# Exploring a minibinder against a barstar domain protein

The starting design is a 68-residue minibinder whose three helices lie against a barstar (barnase inhibitor) domain-containing protein from Micromonosporaceae. All structures and binding effects described here are computed predictions, not measurements.

Target sequence: MLRSLSANRRLPGPPYVIGSESVDYVVSFARGIQARVVRLEVPPEPDRRGVLRLLGQALGFAEGFGTNWDAWYDCLGDVIETATGGTVVILERSERLLDSPPALFAQLVYHLQTSQDLVAGSARDRLLIEFAFAGLWGDAQTVPIGHGSPRR

Starting design: MTIIELQELILERLEEAYYNNEDFDPDDAESLKKSIKIFKEAIKRLKSYAEEEGLPDDENLAVAFFAR

Backbone model:
């Protein structure tokens, strides 16, 4: 029964990017489809090693895994071979990835999407792993909520 | 903010970084190029989804993210 969020026709596919005000809704939805939810927070000055460590912990990678993309895919392969069920990982404060040179965010978008495709394509016990980038994404979040009954 | 507006905001930030910085090493530039393509394709899919479901342009697709 578990499939990617896009396979349920709720969104047409990754990358899943949401405002922080929608995180509770996503958590409730994920739990309703019996997926495990892991919330993690991107630190204020993020780097590749730190973010990969947090993501590895969320997926249960061994505590010493190398924090580089080659090591990531090796560990992901082990998870695909042994795990079952669904996991939704929510990366809160993902706007912090855009506050420095955004190469790290770009790497995450590409590699996490590739990871989701690998999981979805596996023939093993209907494993689902999805990543959502949640954040305080700038000017649109400052629009006054009570500004008008009609939509703008 | 709608999901489409959010995706477009992020795409703008990625394009600005890619086109305004000539000192990236090749791997960072390639990651930016790939992410830009991913967001452009995602925006097209979101717009097609909104049209197929009959959602207004300014509808908050964050709600539609988890609607039936």
């Amino acid at each position: 029964m578990l499939r990617s969020l896009s396979a349920n026709r709720r969104l047409p596919g990754p990358p899943y990017v949401i405002g922080s005000e929608s995180v509770d809704y996503v958590v409730s939805f994920a739990r309703g489809i019996q997926a495990r939810v892991v919330r993690l927070e991107v630190p204020p000055e993020p780097d590749r090693r730190g973010v990969l460590r947090l993501l590895g912990q969320a997926l249960g990678f061994a505590e010493g895994f190398g924090t580089n993309w080659d090591a990531w895919y090796d560990c992901l392969g082990d998870v695909i071979e042994t795990a079952t069920g669904g996991t939704v990982v929510i990366l809160e404060r993902s706007e912090r990835l855009l506050d420095s040179p955004p190469a790290l965010f770009a790497q995450l978008v590409y590699h996490l999407q590739t990871s989701q495709d690998l999981v979805a394509g596996s023939a093993r016990d209907r494993l689902l792993i999805e990543f959502a980038f949640a954040g305080l994404w700038g000017d649109a979040q400052t629009v006054p909520i009570g500004h008008g009954s009609p939509r703008r | 903010m709608t999901i489409i507006e959010l995706q477009e905001l992020i795409l703008e930030r990625l394009e600005e970084a890619y086109y305004n910085n000539e000192d990236f090493d090749p791997d960072d530039a390639e990651s930016l190029k790939k992410s830009i393509k991913i967001f452009k394709e995602a925006i097209k899919r979101l717009k097609s989804y909104a049209e197929e479901e009959g959602l207004p342009d300014d509808e908050n697709l964050a709600v539609a993210f988890f609607a039936r």

Binder helix 1 rests on target Val17, Phe105 and Trp137. Helix 2 follows the target helix bearing Ala106, Val109 and Tyr110, then reaches the loop around Pro12. Helix 3 meets target Tyr16, Tyr25, Val26 and Phe29.

Each step alters the working design, the best so far, and is compared with it. Replaced residues always belong to the binder, and the partners they touch to the target.

## Step 1: Ser35Ile/Ala64Trp

Ser35 in helix 2 sits against target Ala106 and Val109, while Ala64 in helix 3 grazes Arg10. Does Ser35Ile/Ala64Trp strengthen the binder's hold?

Prediction: No, binding gets much weaker. Ile35 adds target Tyr110 and Trp64 reaches Leu11, but binder Asp28 and Ser31 lose target Gln107. The added bulk may unseat helix 2.

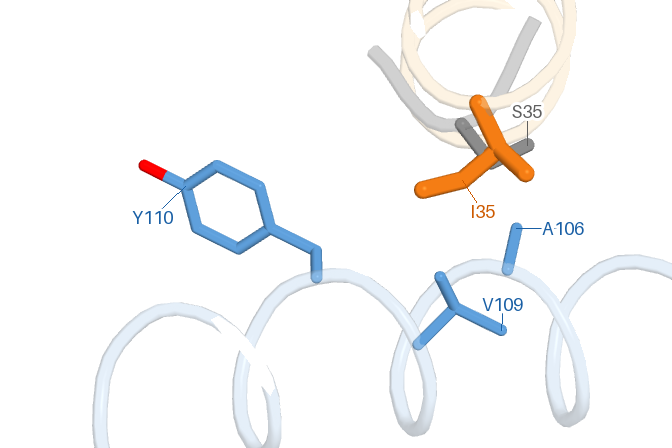
Ser35Ile beside Ala106, Val109 and Tyr110, with the old side chain gray, the new one orange and target residues blue. Only one of the repeated predictions is pictured each time, with dashes for its possible hydrogen bonds; some don't hold up in repeat predictions, and the text doesn't count them.

## Step 2: Phe39Val/Pro56Asp/Phe66Leu

Phe39 in helix 2 covers target Pro15, Val17, Phe105 and Val109. Phe66 in helix 3 meets Leu5, Tyr25, Val26 and Phe29, and loop residue Pro56 has no lasting partner. Is binding preserved in Phe39Val/Pro56Asp/Phe66Leu?

Prediction: No, it's reduced. The binder shifts, with Val39 only brushing target Val109 and Leu66 lying against Arg10. The smaller side chains probably underfill both hydrophobic patches.

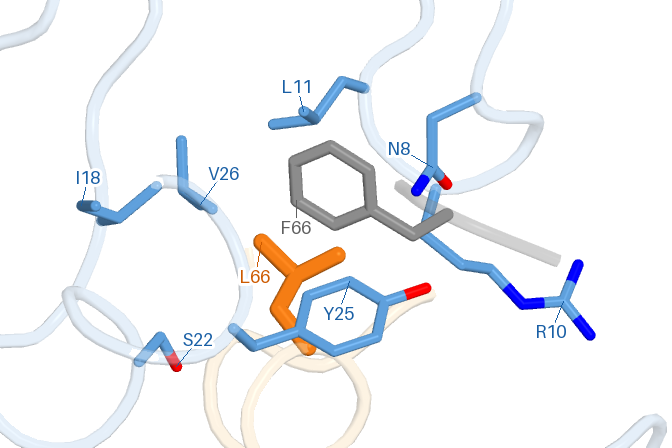
Phe66Leu near target Arg10, Tyr25 and Val26, with the old binder overlaid on the new pose.

## Step 3: Ser35His/Glu59Ser

Ser35 faces target Ala106 and Val109, whereas Glu59 in helix 3 makes no consistent contact. Does Ser35His/Glu59Ser help, hurt, or make no difference?

Prediction: It hurts badly. The binder cannot be placed reliably, so no contacts explain the loss. Together with step 1, it suggests that position 35 has little room.

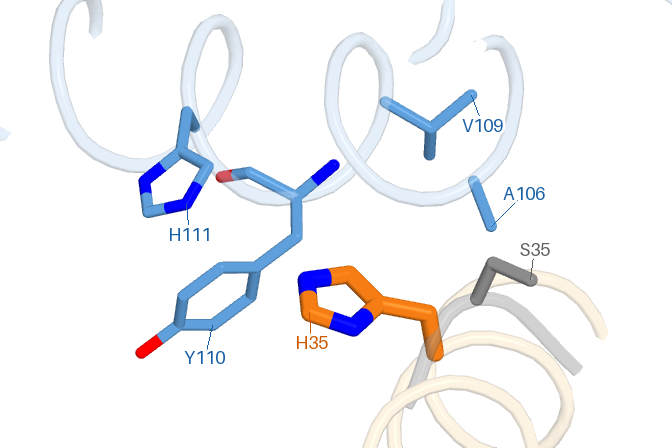
Ser35His, overlaid on the earlier pose, near target Ala106, Val109 and Tyr110.

## Step 4: Leu6Met/Asn60Thr/Phe65Gln

Leu6 in helix 1 touches target Val17 and Trp137. In helix 3, Phe65 touches Leu11 and Tyr16, and Asn60 has no regular partner. Does Leu6Met/Asn60Thr/Phe65Gln strengthen binding?

Prediction: Yes, and this becomes the working design. In a shifted pose, Met6 adds target Ile18 and Gly19, while Gln65 keeps Tyr16 and hydrogen-bonds to the Val17 backbone. Binder Gln7 and Leu9 gain contacts too, though Thr60 does not. Methionine's reach and glutamine's amide may both suit this target strand, but their effects cannot be separated.

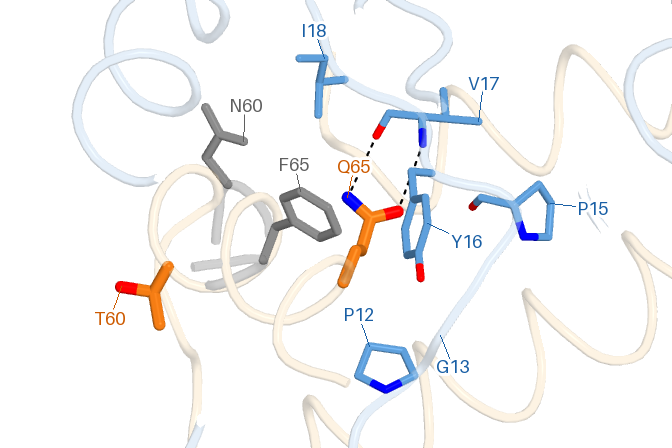
Phe65Gln and Asn60Thr with target Pro15, Tyr16 and Val17, the old binder overlaid on the new pose.

## Step 5: Ala42Ser/Ala62Ile

Ala42 in helix 2 rests on target Pro15, and Ala62 in helix 3 just reaches Ile18 and Val26. Is binding preserved in Ala42Ser/Ala62Ile?

Prediction: Preserved and improved, so both replacements join the working design. Ser42 stays on target Pro15, and Ile62 settles against Ile18. Binder Ala64 and Gln65 gain target Pro12, and Gln65 hydrogen-bonds to the Gly13 backbone. Isoleucine plausibly fills a gap and steadies helix 3, although serine may contribute.

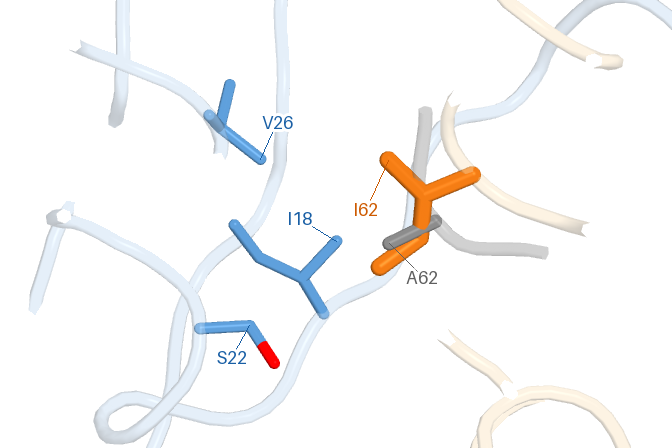
Ala62Ile beside target Ile18, Ser22 and Val26.

## Step 6: Lys34Tyr/Glu59Gln/Phe66Leu

Lys34 in helix 2 hydrogen-bonds to target Tyr110, and Glu59 now touches Tyr25. Phe66 nestles among Tyr16, Val26, Phe29, Val88 and Glu130. How would you rate Lys34Tyr/Glu59Gln/Phe66Leu: helps, hurts, or neutral?

Prediction: Hurts, by a wide margin. Tyr34 meets target Val109 and Tyr110, but the binder moves, Leu66 disengages, and binder Ile38 loses much of its packing. Crowding at 34 and losing the ring at 66 are both plausible causes.

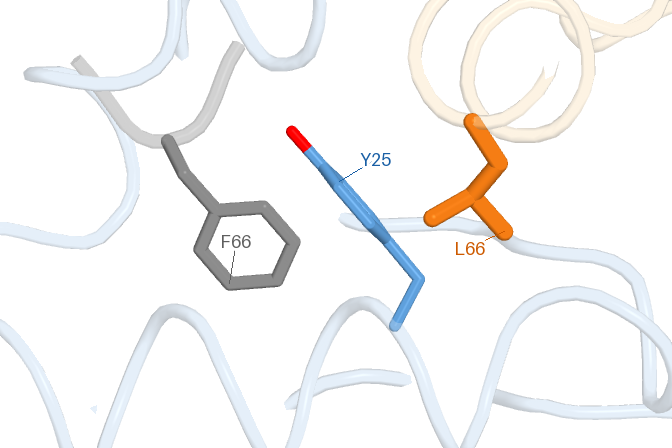
Phe66Leu with target Tyr25, the old binder superimposed on the new pose.

## Step 7: Ile10Lys/Asn21Gln/Arg45Leu

Ile10 in helix 1 lies among target Val17, Phe105 and Trp137. Arg45 in helix 2 hydrogen-bonds to the Pro12 and Pro14 backbone, and loop residue Asn21 has no stable contact. Does Ile10Lys/Asn21Gln/Arg45Leu tighten the hold?

Prediction: No, binding gets far weaker. No trustworthy pose emerges, so the reasons are conjecture: lysine brings charge to a hydrophobic patch, and leucine's side chain cannot donate hydrogen bonds.

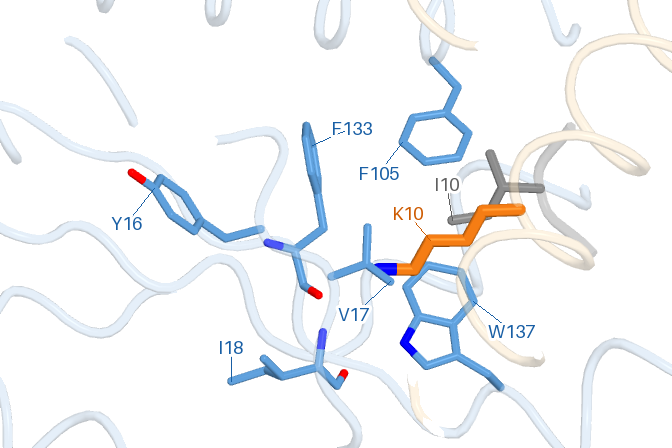
Ile10Lys, overlaid on the earlier pose, among target Val17, Phe105 and Trp137.

## Step 8: Ile10Trp/Leu32Phe

Ile10 occupies that same patch, while Leu32 in helix 2 touches target Pro102 and Ala106. Is binding preserved in Ile10Trp/Leu32Phe?

Prediction: No, it's reduced. Trp10 extends to target Leu97, Leu98, Val109 and Phe133, and Phe32 adds Ala103. However, binder Leu9 loses target Trp137 and Gln141, and binder Arg13 loses its hydrogen bond to Leu98. The large rings may win contacts at their neighbours' expense.

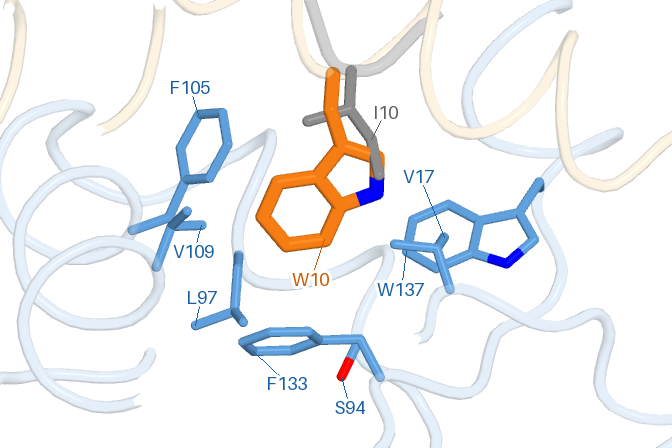
Ile10Trp among target Leu97, Phe105, Phe133 and Trp137.

## Step 9: Glu59Leu/Phe66Arg

Glu59 leans on target Tyr25, and Phe66 fills the largely hydrophobic pocket by Val26 and Phe29. Is Glu59Leu/Phe66Arg helpful, harmful, or neutral?

Prediction: Harmful. The pose changes, leaving Leu59 on target Pro12 and Arg66 without a lasting partner. A new salt bridge from binder Glu53 to target Arg9 does not compensate. Arginine is probably a poor match for the pocket.

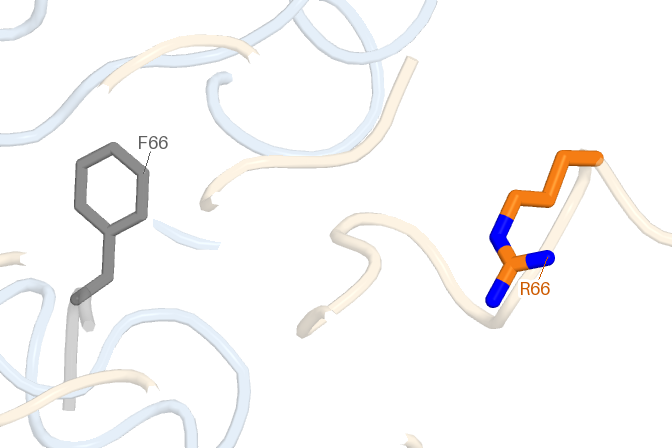
Phe66Arg with the old binder overlaid on the new pose and no target residue close enough to draw.

## Step 10: Tyr49Arg/Phe66Trp/Arg68Lys

Tyr49 in helix 2 covers target Leu11 and Pro12, and Phe66 sits in its pocket. Terminal Arg68 hydrogen-bonds to Tyr16 and forms a salt bridge with Glu130. Does Tyr49Arg/Phe66Trp/Arg68Lys strengthen binding?

Prediction: No, it weakens greatly. The binder shifts, Trp66 only skims target Arg10, and Lys68 comes free. Arg49 hydrogen-bonds to the backbone of target Arg9 but brings like charges together. Tryptophan may be too large for the pocket, though any of these replacements could contribute.

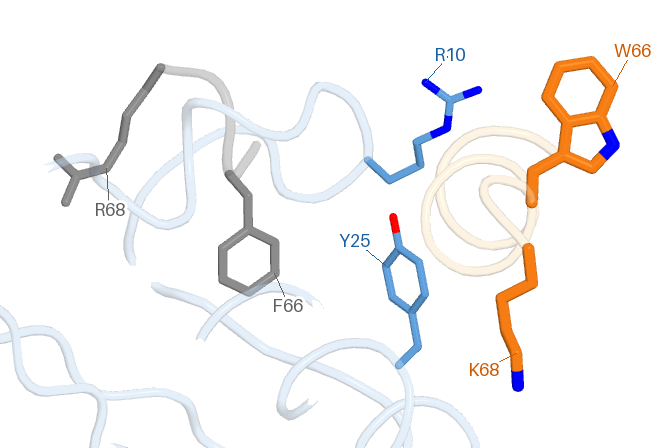
Phe66Trp and Arg68Lys with target Arg10 and Tyr25, the old binder overlaid on the new pose.

## Step 11: Ile10Val/Phe66Tyr

Ile10 touches target Val17, Phe105 and Trp137, while Phe66 lies against Val26, Phe29 and Val88. Is binding preserved in Ile10Val/Phe66Tyr?

Prediction: No, it's sharply reduced. Val10 loses target Val17, and Tyr66 ends up on Arg10 in an altered pose. Binder Ile62 also leaves target Ile18. The pocket may not accommodate tyrosine's hydroxyl.

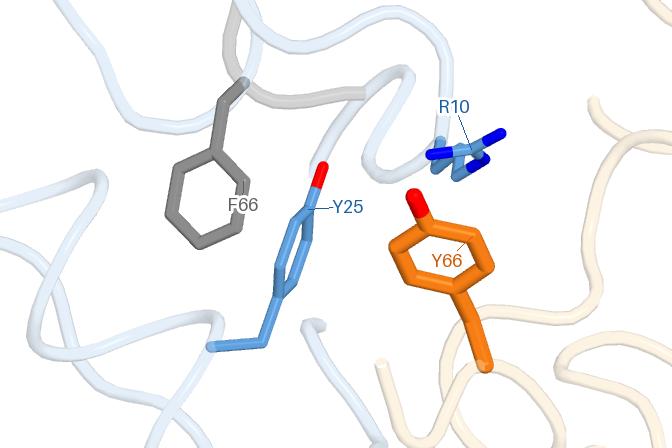
Phe66Tyr with target Arg10 and Tyr25, the old binder superimposed on the new pose.

## Step 12: Ile10Val/Lys34Ile

Ile10 spans target Val17, Phe105 and Trp137, and Lys34 hydrogen-bonds to Tyr110. How does Ile10Val/Lys34Ile rate: helps, hurts, or neutral?

Prediction: Neutral, so the working design stands. Val10 keeps both aromatic partners, and Ile34 touches target Tyr110 without the hydrogen bond. Valine seems tolerable here, which points to Phe66Tyr as the likely problem in step 11.

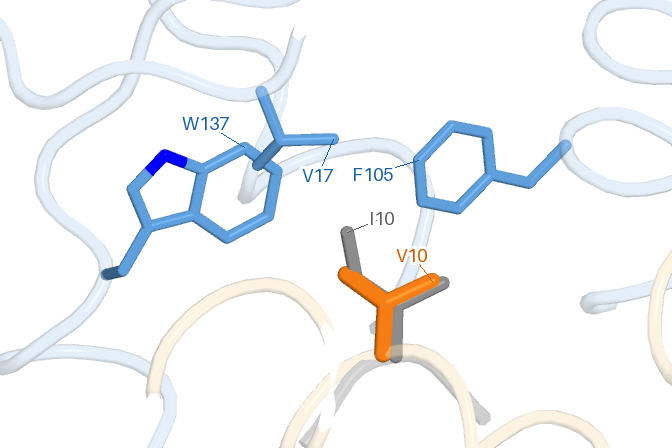
Ile10Val beside target Val17, Phe105 and Trp137.

## Step 13: Gln7Asn/Leu9Met/Glu59Asp

In helix 1, Gln7 hydrogen-bonds to the target's Pro15 backbone and touches Val17, while Leu9 meets Trp137, Ala140 and Gln141. Glu59 rests on Tyr25. Does Gln7Asn/Leu9Met/Glu59Asp strengthen the hold?

Prediction: No, binding gets weaker. Asn7 loses the hydrogen bond, Met9 trades target Ala140 for Leu98, and Asp59 keeps Tyr25. Asparagine may be too short to reach the backbone.

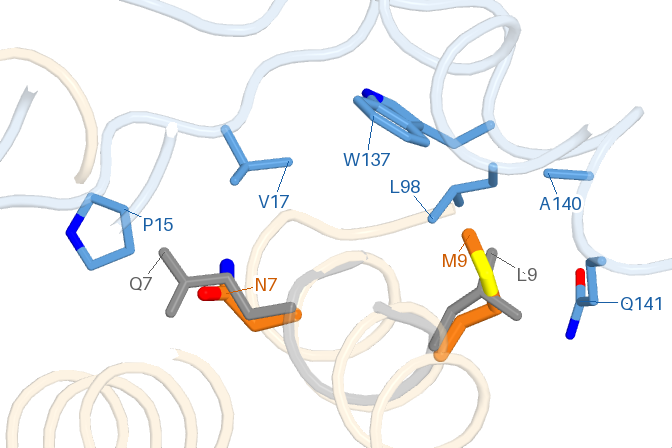
Leu9Met and Gln7Asn near target Pro15, Val17, Leu98 and Trp137.

## Step 14: Arg13Tyr/Ser35Leu

Arg13 in helix 1 hydrogen-bonds to the backbone of target Leu98 and Ala140, and Ser35 adjoins Ala106 and Val109. Is binding preserved in Arg13Tyr/Ser35Leu?

Prediction: No, it's greatly reduced. Tyr13 keeps the bond to target Leu98 but not Ala140. Leu35 adds Phe105, while binder Ser31 loses target Ala106. Bulk at 35 is again suspect, as is the missing hydrogen bond.

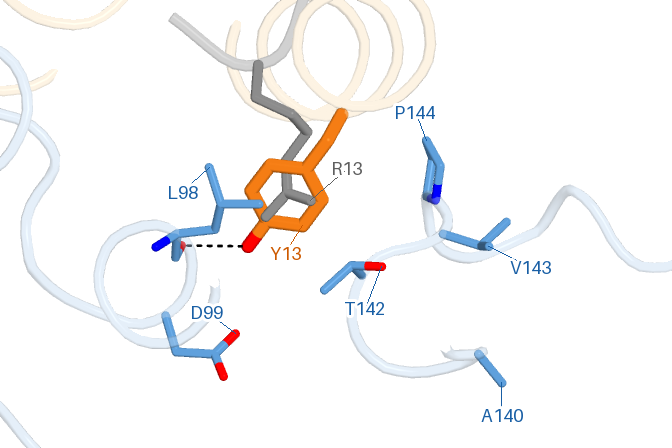
Arg13Tyr near target Leu98, Asp99 and Ala140.

## Step 15: Ile38Leu/Tyr49Trp

Ile38 in helix 2 fits among target Pro15, Val109, Tyr110 and Gln113, and Tyr49 covers Leu11 and Pro12. Does Ile38Leu/Tyr49Trp help, hurt, or change nothing?

Prediction: It hurts. Trp49 retains the same partners, but Leu38 loses target Pro15 and Val109. Isoleucine's branch near the backbone probably fits this spot better.

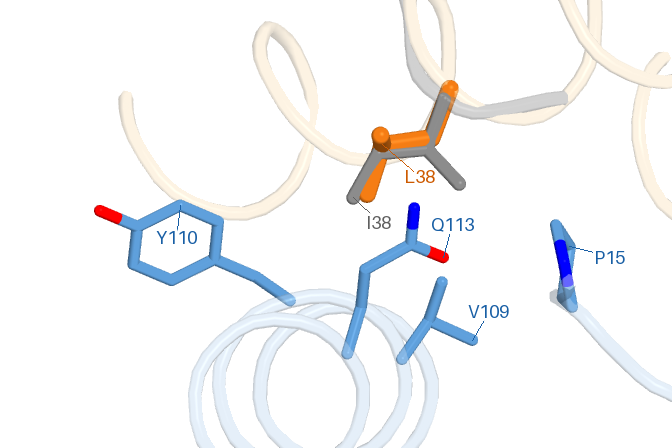
Ile38Leu among target Pro15, Val109, Tyr110 and Gln113.

## Step 16: Ile10Val/Asp23Gly/Val63Ala

Ile10 contacts target Val17, Phe105 and Trp137, and Val63 in helix 3 meets Tyr25 and Phe29. Loop residue Asp23 has no regular partner. Does Ile10Val/Asp23Gly/Val63Ala strengthen binding?

Prediction: No, binding stays roughly where it was, and the working design is unchanged. Val10 loses target Val17 and Ala63 only grazes its partners, but binder Glu59 and Ile62 make new contacts with target Tyr25, perhaps offsetting the losses.

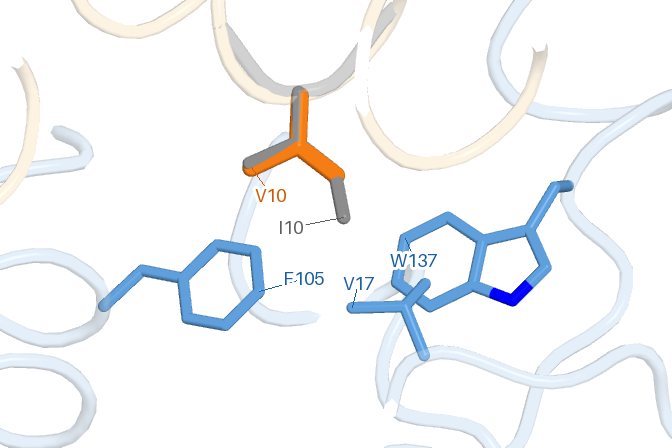
Ile10Val with target Val17, Phe105 and Trp137.

## Step 17: Met1Gln/Leu46Gln/Phe66Thr

Terminal Met1 touches target Trp137 and Gln141, Leu46 in helix 2 touches Pro12, and Phe66 occupies its pocket. Is binding preserved in Met1Gln/Leu46Gln/Phe66Thr?

Prediction: No, it falls steeply. Gln46 keeps target Pro12, but the binder moves, Gln1 makes only glancing contact, and Thr66 detaches. Small, polar threonine probably cannot stand in for the ring.

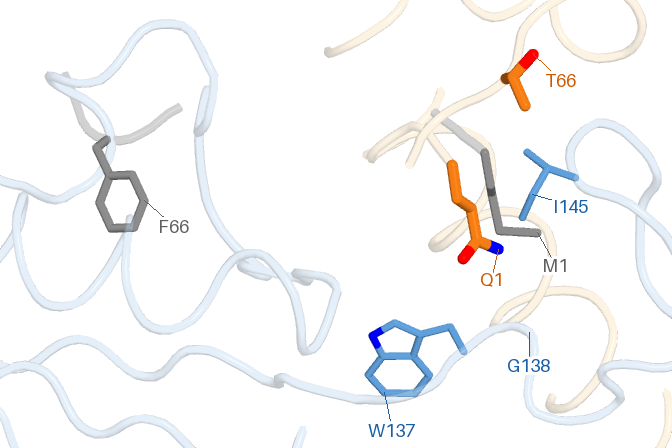
Phe66Thr and Met1Gln with target Trp137, Gly138 and Ile145, the old binder overlaid on the new pose.

## Step 18: Gln65Ile/Arg68Met

Gln65 hydrogen-bonds to the backbone of target Gly13 and Pro15, while Arg68 engages Tyr16 and Glu130. How would you rate Gln65Ile/Arg68Met: helps, hurts, or neutral?

Prediction: Hurts. Ile65 lies against target Tyr16 and Glu130, which binder Phe66 loses, and Met68 merely brushes Ser6. The likely cost is that nonpolar side chains forfeit the hydrogen bonds and salt bridge.

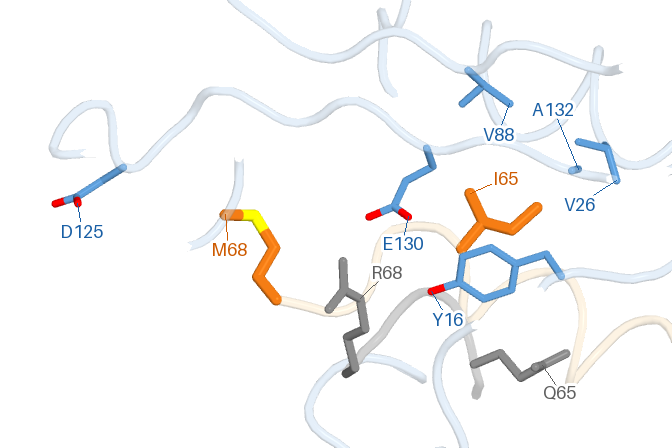
Gln65Ile and Arg68Met with target Tyr16, Val88 and Glu130, the old binder overlaid on the new pose.

## What this target wants from a binder

The best design comes from step 5 and carries Leu6Met/Ala42Ser/Asn60Thr/Ala62Ile/Phe65Gln. It is predicted to bind far better than the start, with a confidently modelled interface.

Final design: MTIIEMQELILERLEEAYYNNEDFDPDDAESLKKSIKIFKESIKRLKSYAEEEGLPDDETLIVAQFAR

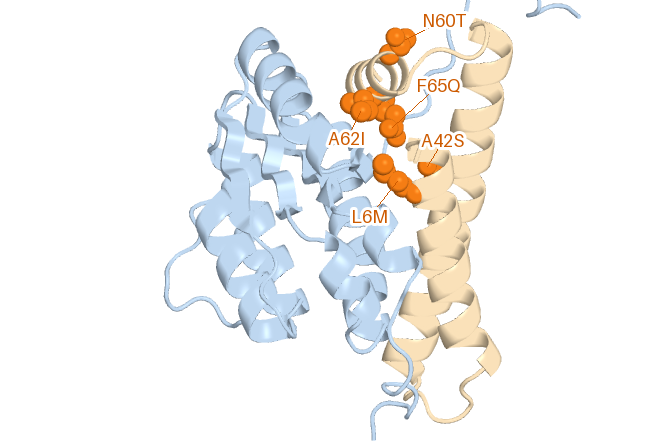
The final complex, with the target pale blue, the binder pale orange and side chains that differ from the start as orange spheres.

Because replacements come in groups, preferences at single positions are inferences. In binder helix 1, the predictions favor moderately sized hydrophobic side chains around target Val17, Phe105 and Trp137: Met6, Leu9, and isoleucine or valine at 10. Binder Gln7 and Arg13 supply long polar side chains that reach the target backbone.

In helix 2, they favor a small residue at 35, Ile38 and Phe39 against target Pro15 and Val109, and Arg45 bonding to the target loop. In helix 3 and the tail, they favor Ile62 against target Ile18, hydrogen-bonding Gln65, and Arg68 paired with target Glu130. Binder Phe66 stands out, since every variant replacing it shifts pose and is predicted to bind less well.

The predictions argue against bulk at binder position 35, charge or a large ring at 10, nonpolar residues at 65 and 68 together, and even close relatives of phenylalanine at 66.